Trying replacements in a nanobody against a HEPN domain-containing protein

The target, a HEPN domain-containing protein from Oxalobacteraceae (possibly one domain of it): MQSHYETYKGWSVSVQVSAHLSCIDIDRELPDYMPRVYVTEHFPGGFRDREVIDGHSYPTTEACIAHGLQTAREYIDRQTGEKKPTKH

The starting binder, a nanobody of 123 residues: QVQLVETGGGLVQAGGSLRLSCAASGSTSRLDYIGWFRQAPGKEREFVATIKLAFGITYYADSVKGRFTISRDNGKNMVYLQMHSLKPEDTAIYYCAATENPWEFFADTIDYWGQGTQVTVSS

In silico complex, binder last:
Amino acid sequence: MQSHYETYKGWSVSVQVSAHLSCIDIDRELPDYMPRVYVTEHFPGGFRDREVIDGHSYPTTEACIAHGLQTAREYIDRQTGEKKPTKH
Amino acid sequence: QVQLVETGGGLVQAGGSLRLSCAASGSTSRLDYIGWFRQAPGKEREFVATIKLAFGITYYADSVKGRFTISRDNGKNMVYLQMHSLKPEDTAIYYCAATENPWEFFADTIDYWGQGTQVTVSS
Repeated sequence: MQSHYETYKGWSVSVQVSAHLSCIDIDRELPDYMPRVYVTEHFPGGFRDREVIDGHSYPTTEACIAHGLQTAREYIDRQTGEKKPTKH
Repeated sequence: QVQLVETGGGLVQAGGSLRLSCAASGSTSRLDYIGWFRQAPGKEREFVATIKLAFGITYYADSVKGRFTISRDNGKNMVYLQMHSLKPEDTAIYYCAATENPWEFFADTIDYWGQGTQVTVSS
């Protein structure tokens, strides 16, 4: 399983690559990869985790990771530009 | 209902290592996280590390990152905390903690606690 981890604006980002099983037809040249994107907001007492849906598949693992990261960063940007709920 | 039992605590000199174990039993199929908190005398319980059981994603408090490693053995319902480079400030009761909450890991969102195991790091 391929994955990528990074920190973005203090959030943890994890992108896991999920391979599609529909690559049975030998006339299809590329497998489909979908990103599983998780973002984690850190607090002194714990963390809050969320899956962020990209909704697309990509022909290479590299493209899958790159687009998953973009999705995560866009999500985090929206959260840091909006009022956050107080920590419970 | 889930039961958590910690083992592996003890006395160790600064710079030493310990491995804590948490055995989970009961209705464990709905758990999202199993991990560790610790509590030093006179302080609140502090998050240490946890593992998300889907995909095995690990999370660490900044104070232990690079020194502690959390791992699991799903076939035996065991979660381990390998502690290296221990410091006197790591002295605390270490609690195994588990939750069915897929989104949060805070002391007030934990569904199940172990009884705790003492770790003492002497200088």

The site lies mostly on the target's strands, which supply Tyr5, Ser14, Gln16, Arg36, Tyr38, Thr40, Phe43, Gly46, Phe47, Arg48 and Asp49, with Gly45 in a loop. It mixes aromatic rings, polar and charged side chains, and glycines that leave the backbone exposed. Residues are numbered straight along each chain, with no antibody numbering scheme.

Every structure and every change in binding here is computed, not measured. Each trial makes one or more replacements in the binder and is compared with the running best. At first that is the starting design, which cannot be placed on the target with confidence.

Trial 1. What happens to binding with p.Ile57Val in the binder's CDR2 loop, plus p.Phe105Leu and p.Phe106Gln in CDR3?

Result: It is predicted to go down. Valine trims the isoleucine by one carbon, and the other replacements remove neighbouring aromatic rings. Losing so much nonpolar surface may hurt, but neither design has a dependable pose, so contacts cannot explain the drop.

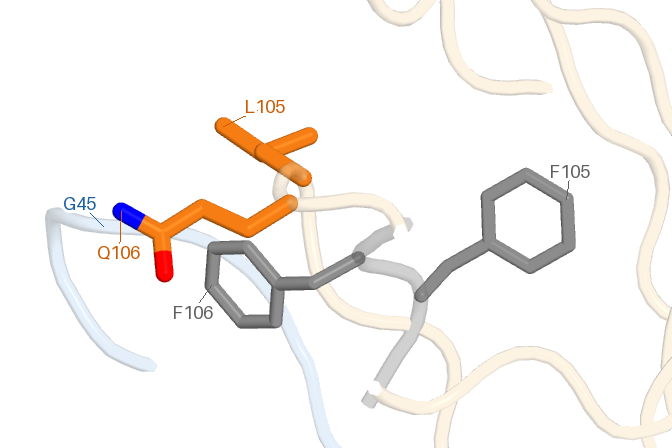
The replacements p.Phe106Gln and p.Phe105Leu with target Gly45, the old binder laid onto the new pose, with old side chains gray, new ones orange and target residues blue. Only one of the repeated predictions is pictured each time, with dashes for its possible hydrogen bonds; a bond that most other predictions lack is treated as absent in the text.

Trial 2. Does combining p.Tyr33Met in CDR1 with p.Phe105Arg and p.Asp108Tyr in CDR3 leave binding better or worse?

Result: Worse, by prediction. Two rings give way to flexible chains, one positively charged, while an acid becomes a ring. The binder's position remains uncertain, and the blame cannot be divided among the three.

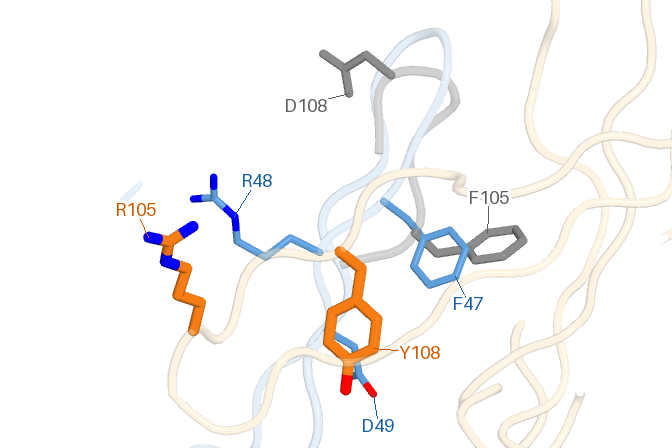
The replacements p.Asp108Tyr and p.Phe105Arg with target Phe47, Arg48 and Asp49, the old binder laid onto the new pose.

Trial 3. What is the verdict on p.Phe106Thr alone: tighter, looser or the same?

Result: Looser, as modelled. Threonine is small and partly polar, with little of phenylalanine's broad face. There are still no reliable contacts to read, but this time the loss belongs to position 106.

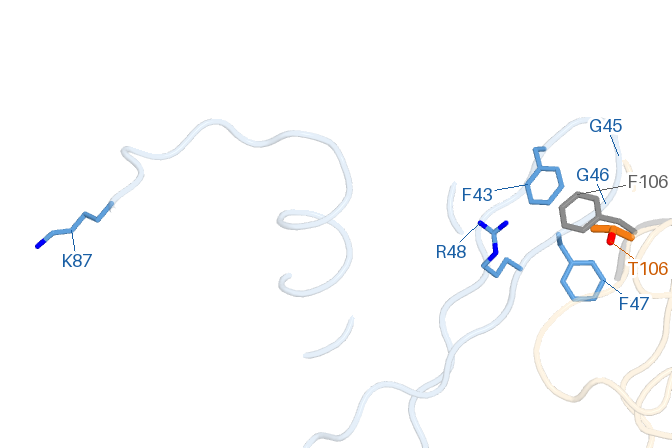
The replacement p.Phe106Thr with target Phe43, Gly45, Gly46, Phe47, Arg48 and Lys87.

Trial 4. With p.Phe106Leu, would the binder hold the target more firmly?

Result: No, it is expected to hold less firmly, and its pose stays unresolved. Leucine keeps the position hydrophobic but is branched where phenylalanine is flat. Together with the threonine result, this suggests that the ring's size or shape matters.

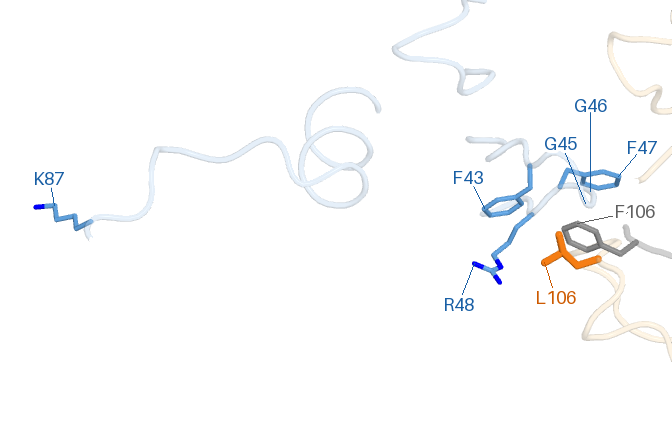
The replacement p.Phe106Leu with target Phe43, Gly45, Gly46, Phe47, Arg48 and Lys87.

Trial 5. What does p.Ala54Ile, in CDR2, do to binding?

Result: Predicted binding rises sharply, and this variant becomes the running best. The binder now has a credible pose, in which Ile54 only grazes target Arg36 and Tyr38. So light a touch hardly explains so large a gain. One possibility is that isoleucine, branched close to the backbone, steadies CDR2 in a shape that suits the target's strands.

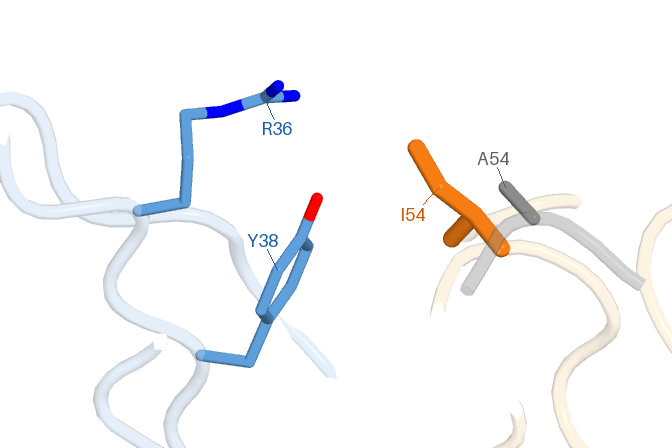
The replacement p.Ala54Ile with target Arg36 and Tyr38.

Trial 6. Is the binder better or worse off with p.Phe55Leu in CDR2 and p.Phe105Leu and p.Phe106Tyr in CDR3?

Result: Much worse in the prediction, and the pose becomes unreliable. In the running best, binder Phe55 rests on target Gln16, Arg36 and Tyr38. Binder Phe105 lies against target Phe47 and shares a backbone hydrogen bond with it, while binder Phe106 covers target Phe43, Gly45, Gly46 and Phe47. The leucines remove flat surfaces and the tyrosine adds a hydroxyl to a largely nonpolar contact. Any of these could be costly.

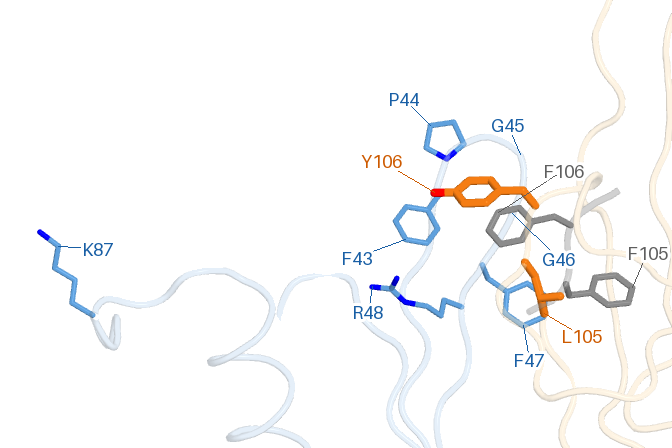
The replacements p.Phe106Tyr and p.Phe105Leu with target Phe43, Pro44, Gly45, Gly46, Phe47, Arg48 and Lys87.

Trial 7. Tighter, looser or the same with p.Tyr33Gln, p.Tyr59Val and p.Glu104Tyr, one in each CDR?

Result: Far looser, as computed, with no trustworthy pose left. Before the change, binder Tyr33 leans on target Phe47 and hydrogen bonds to Asp49, binder Tyr59 sits against target Thr40 and Phe47, and binder Glu104 forms a salt bridge with target Arg48. The variant takes away rings around the target's Phe47 and the charge that pairs with its Arg48, though their separate costs are unknown.

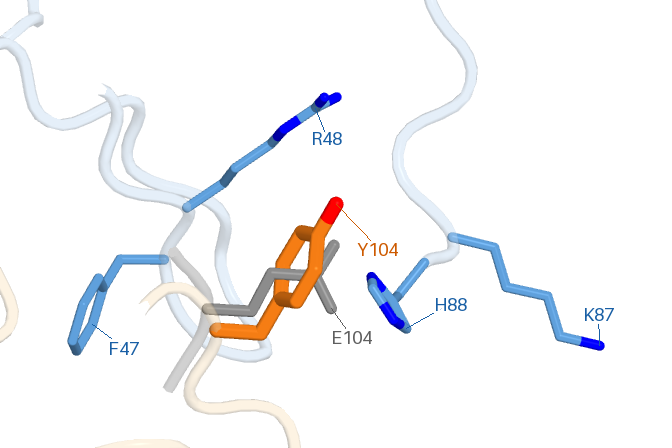
The replacement p.Glu104Tyr with target Phe47, Arg48, Lys87 and His88.

Trial 8. Would p.Asp108Ser, in CDR3, give the binder a firmer hold?

Result: No, the predicted hold is about as firm as before. Neither aspartate nor serine keeps a lasting contact with the target, so the negative charge here seems dispensable. The running best retains Asp108.

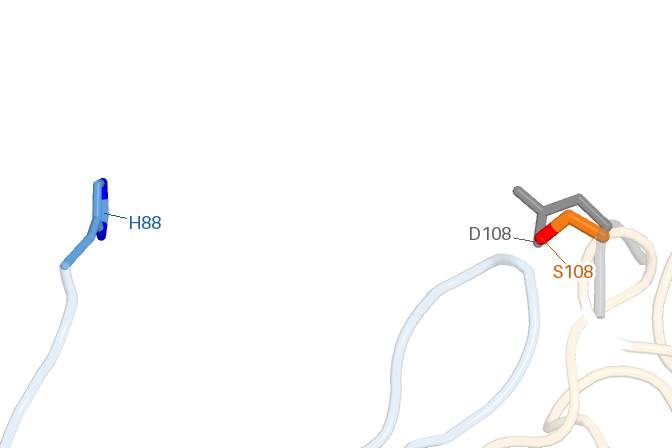
The replacement p.Asp108Ser with target His88.

Trial 9. What happens to binding in the p.Phe105Tyr variant?

Result: It is predicted to go up, and Tyr105 joins Ile54 in the running best. Tyrosine preserves both the packing against target Phe47 and the backbone hydrogen bond to it. The added hydroxyl has no evident partner on the target, but elsewhere binder Tyr59 gains a hydrogen bond to target Asp49. The benefit may therefore be indirect, through a small adjustment in how the binder sits.

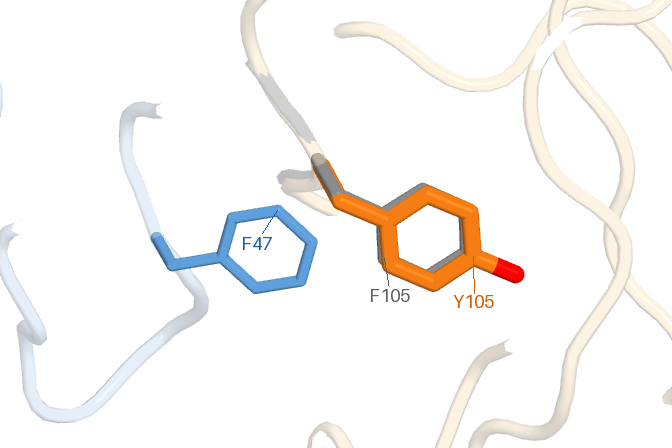
The replacement p.Phe105Tyr with target Phe47.

Trial 10. Does p.Asp108Glu leave binding better or worse than in the running best?

Result: Neither; modelled binding looks about equal. Glutamate carries the same charge one carbon farther out and still finds no stable partner on the target. The replacement is not kept.

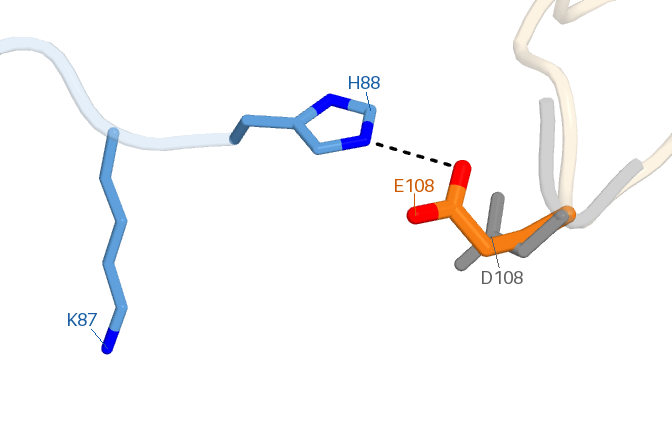
The replacement p.Asp108Glu with target Lys87 and His88.

Trial 11. What is the verdict on p.Phe106Asp?

Result: Much looser, by prediction, and the binder can no longer be placed with confidence. Binder Phe106 had spread across target Phe43, Gly45, Gly46 and Phe47. Glycines have no side chain in the way, so a ring can lie close to their backbone. Aspartate is short, charged and costly to pull out of water. Like threonine and leucine earlier, it probably cannot cover this patch as the ring does.

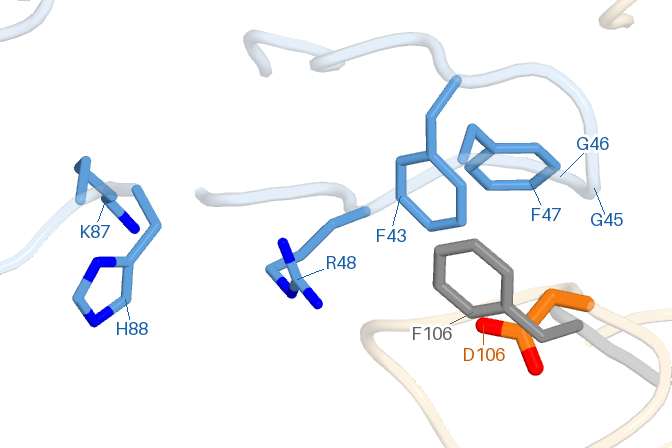
The replacement p.Phe106Asp with target Phe43, Gly45, Gly46, Phe47, Arg48, Lys87 and His88.

Trial 12. Would the binder hold on more firmly with p.Tyr59Asp in CDR2?

Result: No, far less firmly in the model, which no longer settles on a pose. Binder Tyr59 both packs against target Thr40 and Phe47 and hydrogen bonds to Asp49. Aspartate offers little packing surface and normally cannot donate that bond. Its charge may also be repelled by target Asp49.

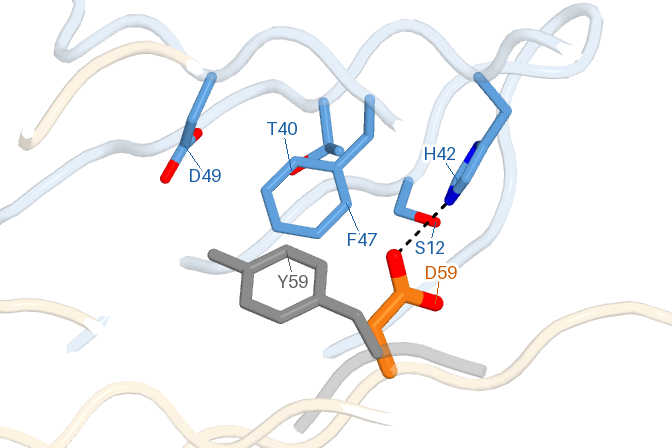
The replacement p.Tyr59Asp with target Ser12, Thr40, His42, Phe47 and Asp49.

Trial 13. How does binding respond to p.Phe55Ser?

Result: It is predicted to fall steeply. In the running best, binder Phe55 touches target Met1, Gln16, Arg36 and Tyr38, whereas serine holds on to none of them. Binder Lys52 and Ile57 also lose their packing against target Tyr38. In CDR3, Trp103 gains packing against target Asp49 and Glu104 against Arg48, but this does not compensate. The ring at 55 appears to help seat its CDR2 neighbours as well as itself.

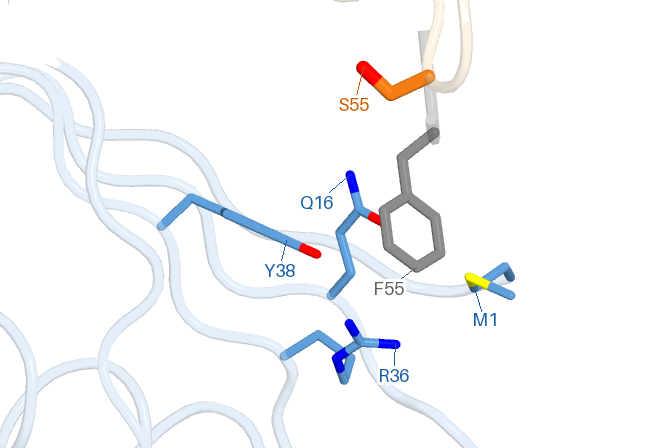
The replacement p.Phe55Ser with target Met1, Gln16, Arg36 and Tyr38.

Trial 14. Is binding better or worse with p.Arg30Ser in CDR1 and p.Glu100Lys and p.Asp108Glu in CDR3?

Result: Neither; the prediction is about level, and the running best stands. None of these positions has a persistent contact with the target before or after. That probably explains why removing one charge and reversing another can together make so little difference.

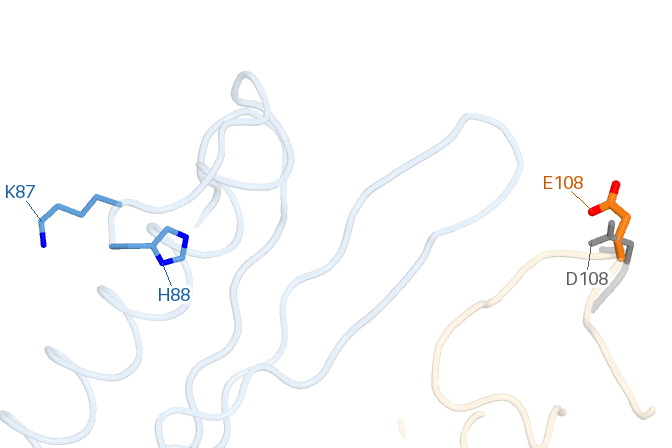
The replacement p.Asp108Glu with target Lys87 and His88.

Trial 15. Tighter, looser or the same with p.Ile54Leu and p.Tyr59Pro in CDR2, plus p.Asp108Ile in CDR3?

Result: Far looser, as computed, and without a reliable pose. Proline cannot supply Tyr59's ring against target Thr40 and Phe47 or its hydrogen bond to Asp49, and it may distort the backbone. That makes it a plausible cause. But leucine also shifts the branching of the residue that brushed target Arg36 and Tyr38, and isoleucine makes the noncontacting position 108 hydrophobic, so no replacement can be singled out.

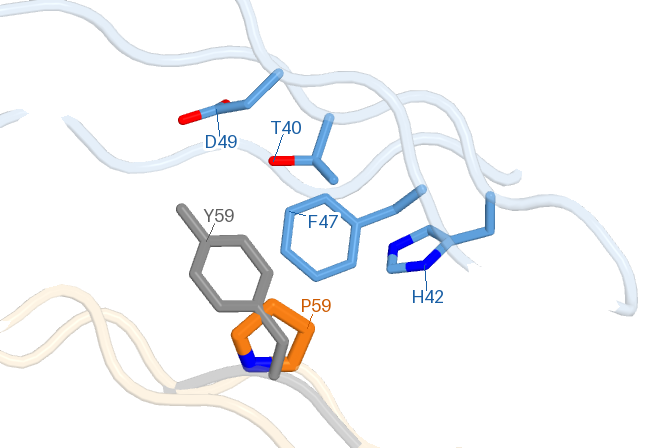
The replacement p.Tyr59Pro with target Thr40, His42, Phe47 and Asp49, the variant laid onto the earlier design's pose.

Trial 16. Would p.Phe55Asn in CDR2, with p.Tyr105Val and p.Thr109Asn in CDR3, make for a firmer hold?

Result: No, a much weaker one is predicted. Binder Asn55 merely skims target Gln16 and Tyr38, a fraction of what the ring covered. Binder Lys52 comes off target Tyr38 and Ile57 off Ser14, while Tyr59 gains packing against target Asp49 and Glu104 against Arg48. Val105 keeps the packing and backbone hydrogen bond with target Phe47, and position 109 has no steady contact either way. The resemblance to p.Phe55Ser points toward position 55, although the other replacements may contribute.

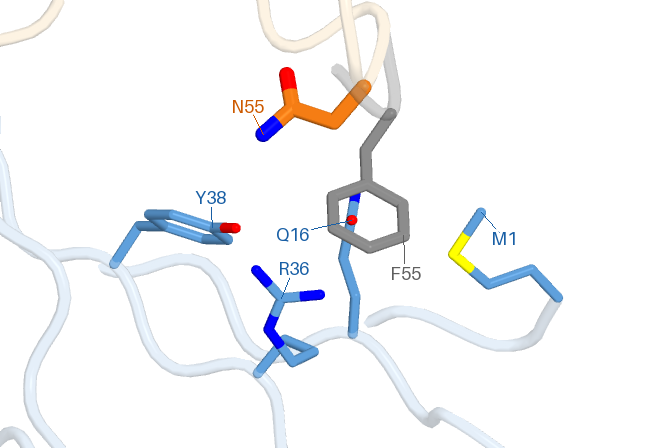
The replacement p.Phe55Asn with target Met1, Gln16, Arg36 and Tyr38.

Trial 17. What happens to binding with p.Tyr59Leu?

Result: It is expected to go down, though less than with aspartate. Leucine still packs against target Thr40 and Phe47, but it has no hydroxyl for the hydrogen bond to Asp49. The comparison suggests that hydrophobic bulk does part of the work at position 59, with tyrosine's ring and polar tip adding the rest.

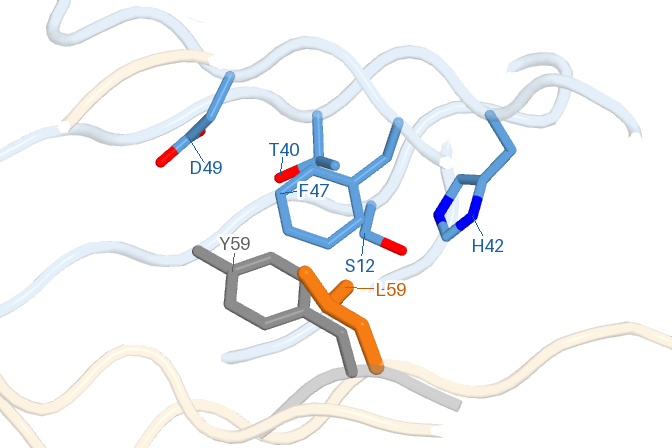
The replacement p.Tyr59Leu with target Ser12, Thr40, His42, Phe47 and Asp49.

Trial 18. Does p.Ile54Tyr leave the binder better or worse off?

Result: Much worse, by prediction. Despite its size, tyrosine does not maintain even isoleucine's light contact with target Arg36 and Tyr38. Binder Lys52 loses its packing against target Tyr38 and Ile57 against Ser14, while Glu104 gains packing against Arg48. Since both alanine and tyrosine fare far worse than isoleucine, this position seems to need a particular shape that lets CDR2 sit well.

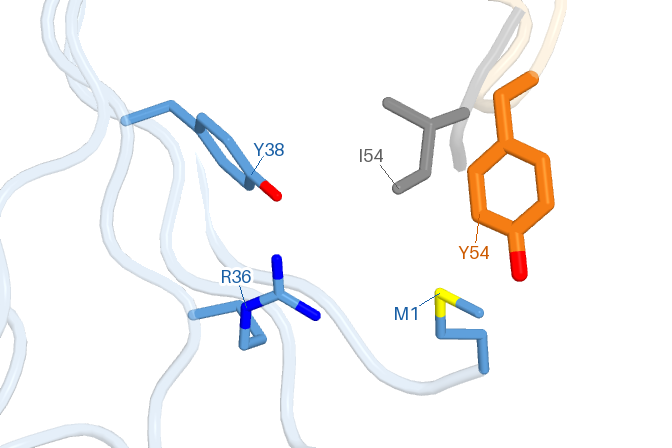
The replacement p.Ile54Tyr with target Met1, Arg36 and Tyr38.

Trial 19. What is the verdict on p.Gly56Asp in CDR2 with p.Trp103Arg and p.Asp108Glu in CDR3?

Result: Tighter, as modelled, and all three replacements enter the running best. Binder Arg103 keeps the backbone hydrogen bond that tryptophan made with target Asp49 but gives up the packing against Arg50. Positions 56 and 108 have no lasting target contact before or after, so the contacts do not account for the gain. Glu108 made little difference alone, which hints at Asp56, Arg103 or the combination, but neither of those two is tested separately.

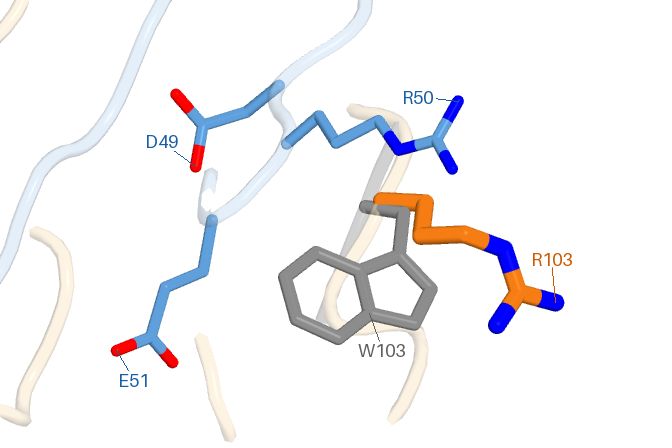
The replacement p.Trp103Arg with target Asp49, Arg50 and Glu51.

That last variant is the best design overall, carrying p.Ala54Ile, p.Gly56Asp, p.Trp103Arg, p.Phe105Tyr and p.Asp108Glu. It is predicted to bind far better than the starting design, with moderate confidence in the modelled interface.

The final sequence: QVQLVETGGGLVQAGGSLRLSCAASGSTSRLDYIGWFRQAPGKEREFVATIKLIFDITYYADSVKGRFTISRDNGKNMVYLQMHSLKPEDTAIYYCAATENPREYFAETIDYWGQGTQVTVSS

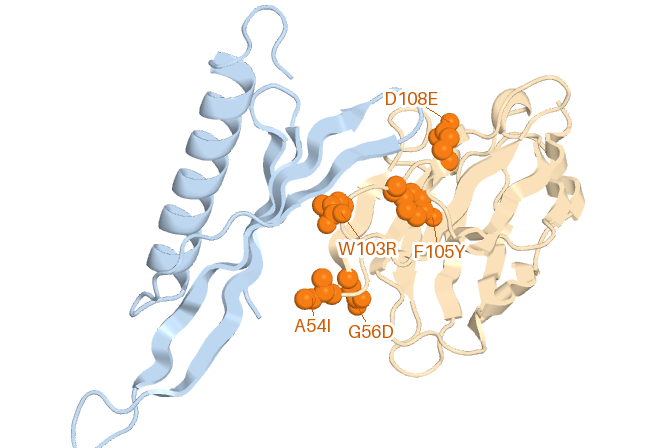
The whole final complex, with the target pale blue, the binder pale orange and the side chains that differ from the start as orange spheres.

So what does this target want? The predictions favor a binder that surrounds the target's Phe47. In the final design, binder Tyr33, Thr50, Tyr59, Tyr105, Phe106 and the framework's own Phe47 all pack against it. Phenylalanine is favored at 106, where it also covers target Phe43, Gly45 and Gly46. Tyrosine is preferred to phenylalanine at 105, and at 59 it supplies both packing and a hydrogen bond.

The modelled polar contacts centre on target Asp49, which takes hydrogen bonds from binder Tyr33 and Tyr59 and a salt bridge from Lys52. Binder Glu104 pairs with target Arg48, and the backbones of binder residues 103 and 105 bond to those of target Asp49 and Phe47. Of the side chains making these polar contacts, only Tyr59 is tested alone. Around target Tyr38, the predictions favor isoleucine at binder position 54 and phenylalanine at 55, supported by Lys52 and by Ile57, which also reaches target Ser14 and Gln16.

The predictions argue against small polar residues at binder positions 55, 59 and 106, against leucine in place of the rings at 59 and 106, and against alanine or tyrosine at 54. Positions 30, 100 and 108 look more forgiving, with little predicted gain or loss from the polar and charged replacements tried there without touching the interface.